# Fitting a minibinder to a DUF2283 domain-containing protein

The site on this DUF2283 domain-containing protein is mostly exposed strands, rich in leucine, tyrosine and proline, with helices, loops and charged residues alongside. The chemical problem is to cover that oily surface while leaving its polar groups with partners or with water. All structures and binding effects described here come from computation, and none has been measured.

Target sequence: MTTTKDARIDYDYKNDILYLYTDEKVKDSLQIENFVIDFSQNNKIVAVEVLDASMILSELSQANITKDALSKIESATMSIYQGKELIYILLVIRLSINQESIDLRIPVPAPANVSVVA

Starting binder, 71 residues: MKKKKIILDEKDGIIAEIEEYEDGYYSFKTTLPQKDKKGKPIYLIVTANFYKDKDGNYYYISFEIKKEEIN

Predicted structure:
Amino acid sequence: MTTTKDARIDYDYKNDILYLYTDEKVKDSLQIENFVIDFSQNNKIVAVEVLDASMILSELSQANITKDALSKIESATMSIYQGKELIYILLVIRLSINQESIDLRIPVPAPANVSVVA
Amino acid sequence: MKKKKIILDEKDGIIAEIEEYEDGYYSFKTTLPQKDKKGKPIYLIVTANFYKDKDGNYYYISFEIKKEEIN
């Protein structure tokens, strides 16, 4: 079942980290490349963190996504499929570039059963 | 080999295909419509590969994105 949530946005300009989250408390995390997927106690996905965000989002979107643009994100959603064996998160980030709004679609696939590292 | 289709976004008609292989390997493939900075429509073809061990732990193996232009 796919669930779509509006995400709250926090961009750490100094460290270039984009945090998309909900109000639920984080218990565990899984990092895959530049994505950190955060889980609640009930193993529900509650946040996604993007490391080196301006670089990675530019690469994935084929656009020049600056840190200034990430500081001014208009809105973001997370569409989360959490099946028995696989997780897929589709991030839709609405940015304002040159006074025009664009939507970036960023895929974050992950394994479904997240063990705390080591 | 089994195939399963998952609807990721009904509004945009985005679906994913999950292929299950022997020995715990799985493949997840999605085609995402996107626009580049110039507004030109493109497709991002995303493939992710995973492994499930016998203890039920899932591992990420690889993630590939290809860009395709729409004529």

Each round mutates the working design, the best binder so far, and is compared with it. Residues belong to the binder unless marked as the target's.

## The binder's sheet and a nearby loop

Q: What do I18→M in strand 2 and F63→I in strand 5 do together?

A: The modelled interaction is about as strong as before, and neither is kept. Originally I18 lies against target L86, and F63 against target P107 and P109. The variant cannot be placed reliably, so its contacts are unknown.

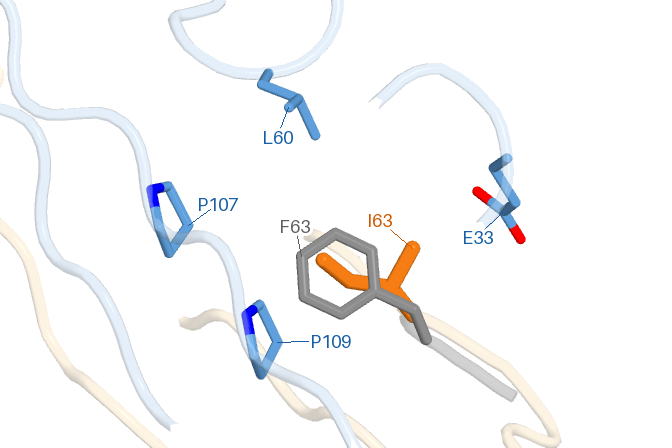
F63→I near target E33, L60, P107 and P109, with the old side chain gray, the new one orange and target residues blue. Dashes in these pictures mark polar contacts in a single prediction; the text goes by what most predictions agree on, which may be fewer bonds.

Q: What comes of T30→S in strand 3?

A: The modelled interface holds level, so threonine stays. Serine, a methyl group smaller, exchanges packing against target Y88 for a hydrogen bond to it. Elsewhere K4 gains a salt bridge to target E85, while K37 leaves target A63.

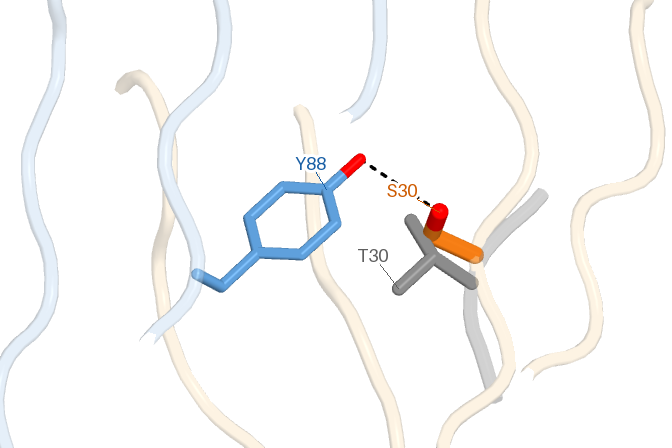
T30→S beside target Y88.

Q: How does F28→I, on the same strand, fare?

A: Predicted binding is essentially unchanged, and the mutation is dropped. Phenylalanine touches target L86 and Y88, whereas isoleucine touches target L86, A110 and P111. Backbone hydrogen bonds to target T2 and R105 disappear, perhaps offsetting the new packing.

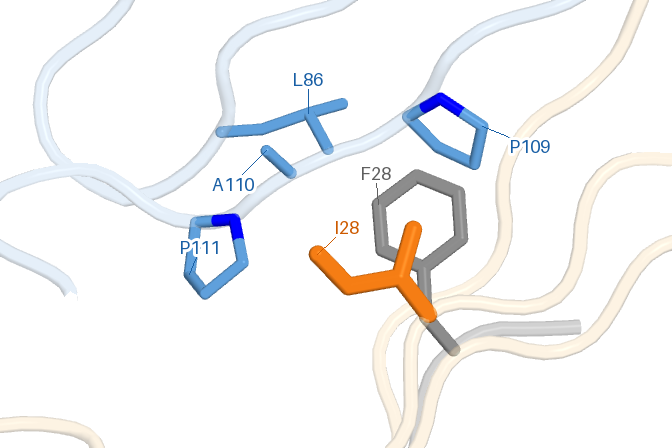
F28→I with target L86, P109, A110 and P111, the old binder laid onto the new pose.

Q: What happens with K37→Q, in a loop?

A: The modelled interaction stays much the same, and lysine remains. Glutamine keeps the contact with target A63 and adds target N64, so the positive charge seems dispensable.

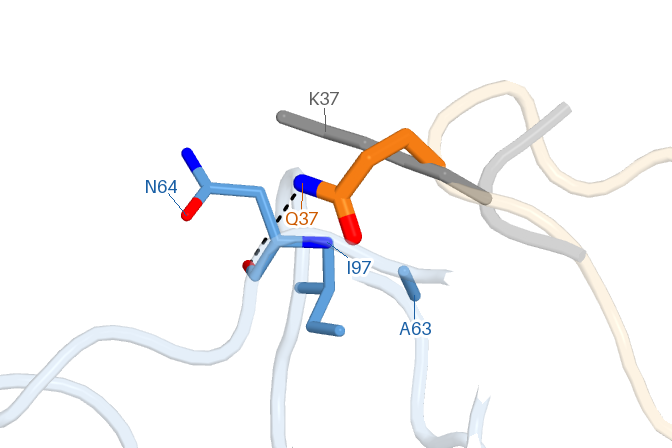
K37→Q near target A63, N64 and I97.

## The first and last strands

Q: What is the effect of I6→Y with L8→M in strand 1?

A: The modelled interface is no better or worse, and both are set aside. Position 6 leaves target Y81 to touch target L86 and hydrogen-bond to target E85. Position 8 spreads from target Y88 onto target Y81 and L86 as well. The binder shifts, and F28 loses target Y88, so contacts are rearranged without a net benefit.

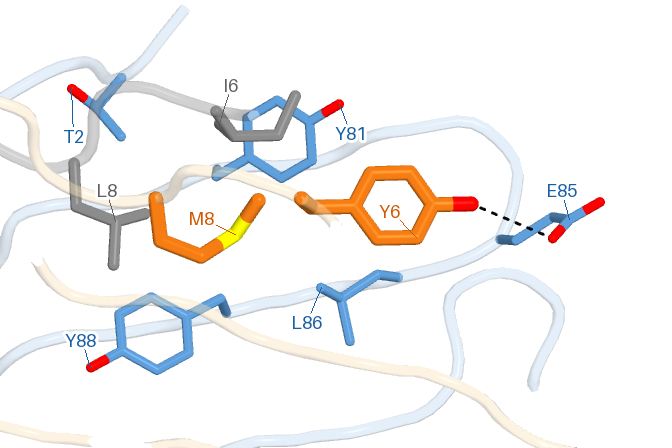
I6→Y and L8→M near target Y81, E85, L86 and Y88.

Q: What about Y59→H in strand 5?

A: Expected binding hardly moves, and tyrosine stays. It only grazes target P111, and histidine makes no lasting contact, so there is probably little to lose.

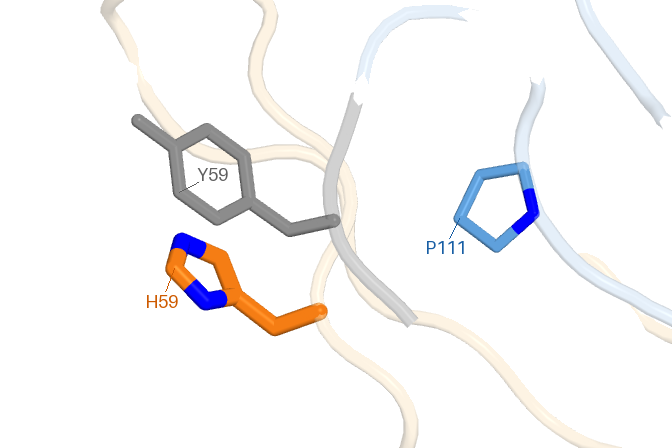
Y59→H near target P111.

Q: And Y60→V, next door?

A: The modelled interaction again holds steady, and the mutation is not kept. Tyrosine rests on target I32 and E33 and hydrogen-bonds to the latter. Valine's side chain cannot make that bond, but the variant's position is too uncertain to explain the tie.

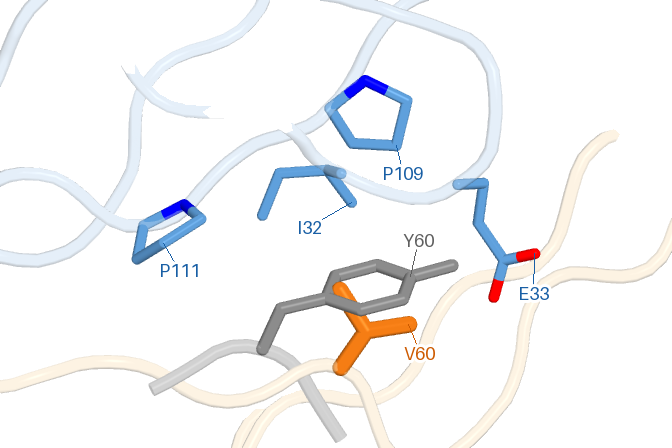
Y60→V near target I32, E33, P109 and P111.

Q: Where do L8→S in strand 1 and F50→K in strand 4 lead?

A: The variant is expected to be a weaker binder and is discarded. L8 had covered target Y88, and F50 target L86, P109, A110 and P111. Polar replacements plausibly suit these oily surfaces poorly, but no dependable arrangement emerges, and neither mutation can be blamed individually.

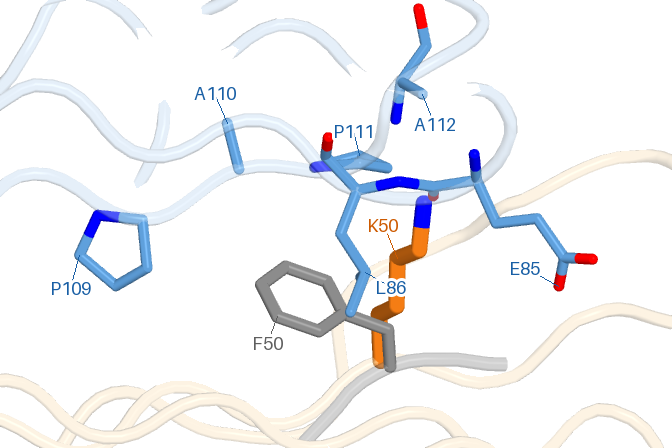
F50→K near target L86, P109, A110 and P111, the variant laid onto the earlier design's pose.

## Around the target's L60 and R105

Q: What does K67→F, in strand 5, do?

A: The modelled interaction gets much stronger, and this becomes the working design. Lysine touches target Q62, while phenylalanine also reaches target L60, a helix leucine that probably prefers a ring to a charge. The binder also shifts: K4 pairs with target E85 and L8 gains target Y81 and L86, while I6, I7 and F28 lose contacts. Some benefit may come from that repositioning.

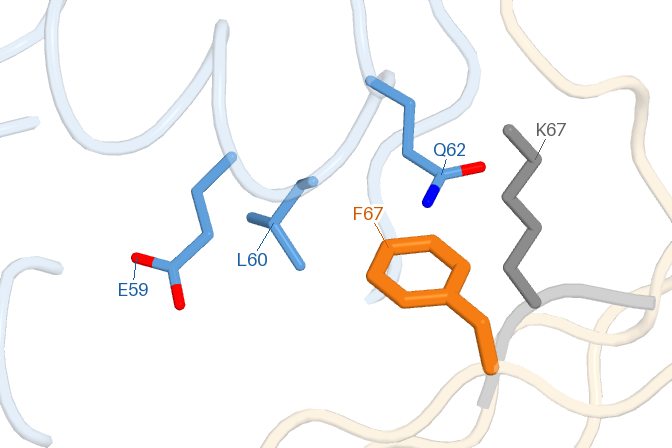
K67→F beside target E59, L60 and Q62.

Q: What follows from L8→I together with the loop mutation D12→E?

A: The modelled interface improves, and both are carried forward. Isoleucine keeps leucine's contacts with target Y81, L86 and Y88, and I6 regains target Y81. D12, by now only brushing target R105, gives way to a longer glutamate that forms a salt bridge with it. That reach may help, though the two mutations cannot be separated.

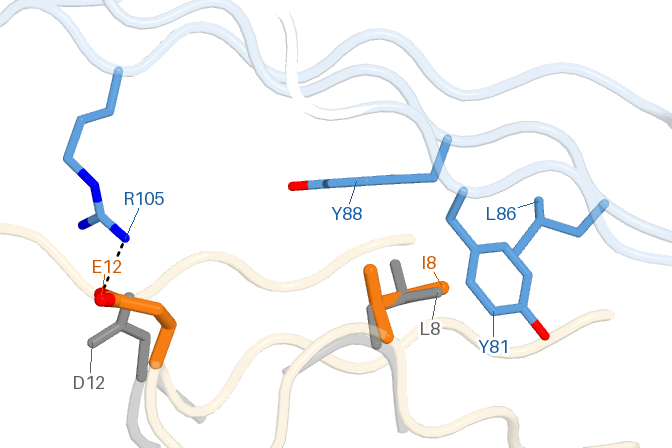
L8→I and D12→E with target Y81, L86, Y88 and R105.

Q: How does Q34→R in strand 3 turn out?

A: The modelled interaction gets weaker, so glutamine stays. It merely skims target L60 and R105, whereas arginine lies against target S61 and hydrogen-bonds to the backbone of target L60 and S61. However, L32 loses target L90, and P33 loses its backbone hydrogen bond to target R105. The new bonds seem to come at the neighbours' expense.

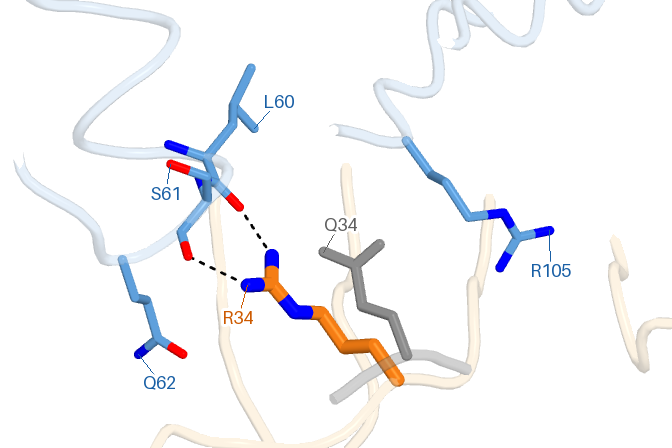
Q34→R near target L60, S61, Q62 and R105.

Q: What results from I65→Q in strand 5?

A: Predicted binding is about the same, and isoleucine remains. Glutamine gives up target E59 but still touches target L60, so this position appears to tolerate a polar side chain.

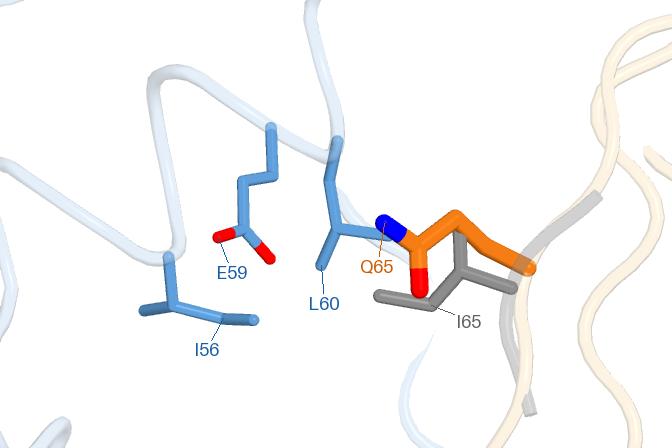
I65→Q beside target I56, E59 and L60.

## The target's tyrosine and proline face

Q: What does T30→S do in the current working design?

A: This time the modelled interface improves greatly, and serine is adopted. Threonine touches target Y88 and P109. Serine keeps both, adds target P107 and hydrogen-bonds to target Y88. A16 also gains target Y88, and F28 target P109 and A110, suggesting that losing the methyl lets the surfaces settle closer. The same mutation was neutral earlier, so its value evidently depends on the intervening changes.

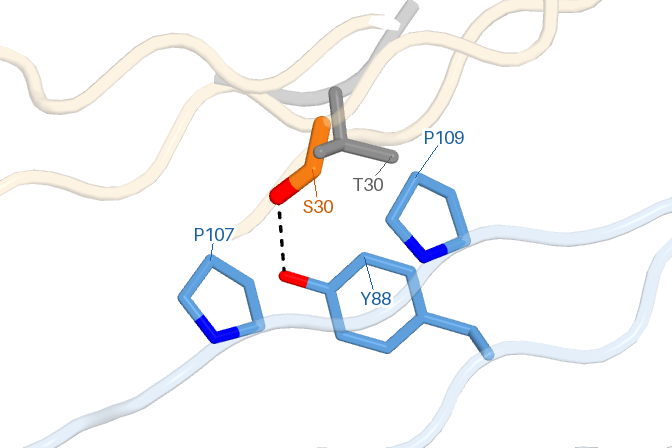
T30→S with target Y88, P107 and P109.

Q: What happens when I14→L in strand 2 accompanies F67→M?

A: The variant is expected to be a much weaker binder, and both are rejected. Leucine still touches target Y88, and methionine keeps target L60 and Q62 while adding target E59. Elsewhere I6 loses target L86 and A16 loses target Y88, although F28 gains both. Side-chain shape may matter, but the contacts explain neither the size of the loss nor which mutation causes it.

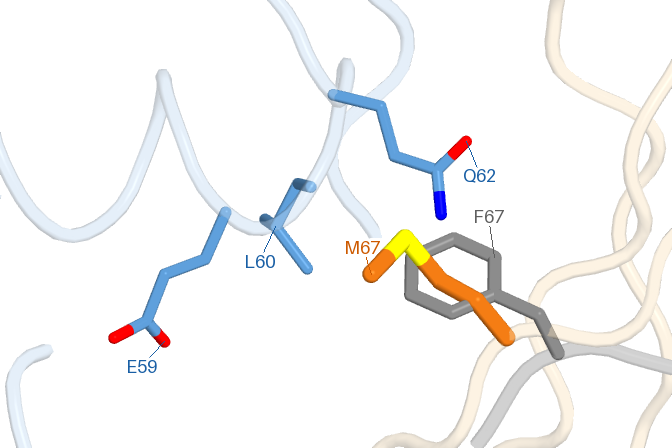
F67→M beside target E59, L60 and Q62.

Q: And I14→F on its own?

A: The modelled interaction gets far weaker, so isoleucine stays. Phenylalanine abandons target Y88 for target L90 and R105. The ring may fit poorly where the compact, branched isoleucine sits.

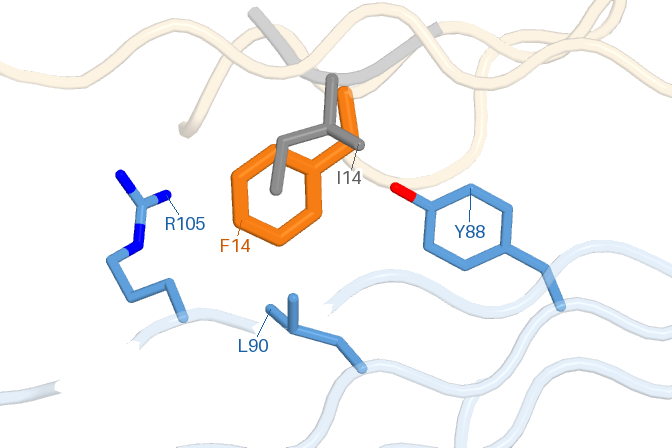
I14→F near target Y88, L90 and R105.

Q: What do I18→N in strand 2 and Y58→V in strand 5 bring?

A: The modelled interface deteriorates sharply, and neither is kept. Asparagine nearly loses isoleucine's contact with target E85, while valine retains tyrosine's partners, target P111 and V114. S30 loses target P107 and P109, and A16 loses target Y88, suggesting a loosened centre. Either mutation could be responsible.

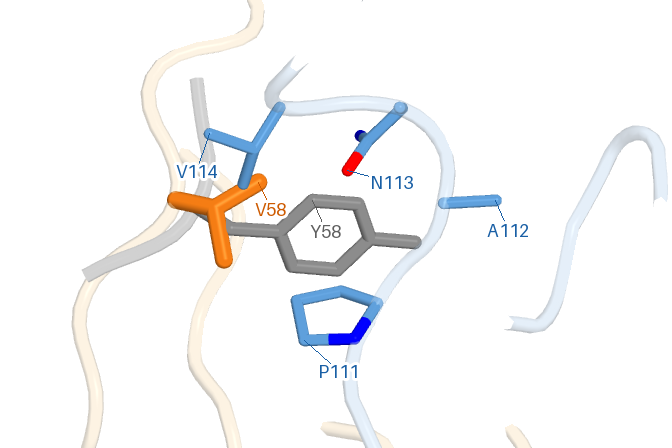
Y58→V near target P111, A112, N113 and V114.

## The whole interface

The best design overall carries L8→I, D12→E, T30→S and K67→F. It is expected to be a much stronger binder than the starting design, and its interface is predicted with confidence.

Final binder: MKKKKIIIDEKEGIIAEIEEYEDGYYSFKSTLPQKDKKGKPIYLIVTANFYKDKDGNYYYISFEIKFEEIN

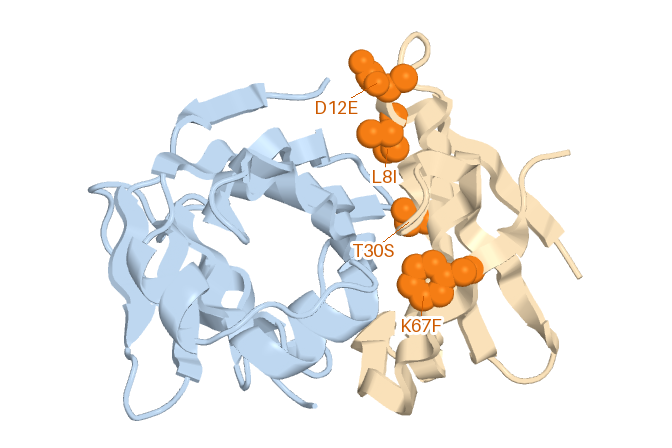
The final complex, with the target pale blue, the binder pale orange and side chains that differ from the start as orange spheres.

The predictions favor nonpolar cover over target Y81, L86 and Y88, supplied by I6, I8, I14 and A16. With the other adopted mutations present, they favor a small hydroxyl side chain at binder position 30 that hydrogen-bonds to target Y88. An aromatic ring at binder position 67 suits target L60. In the final model, F28, L32, V46, F50 and Y58 cover the target's prolines, and Y60 and F63 meet target I32 and E33, though not all are shown to be essential. Complementary charges complete the site, with E12 facing target R105 and K4 facing target E85.

The predictions disfavor phenylalanine at binder position 14 and arginine at 34. They also disfavor the pairs L8→S with F50→K, I14→L with F67→M, and I18→N with Y58→V, without singling out either member. A new contact is most promising when it leaves the neighbouring packing and backbone hydrogen bonds intact.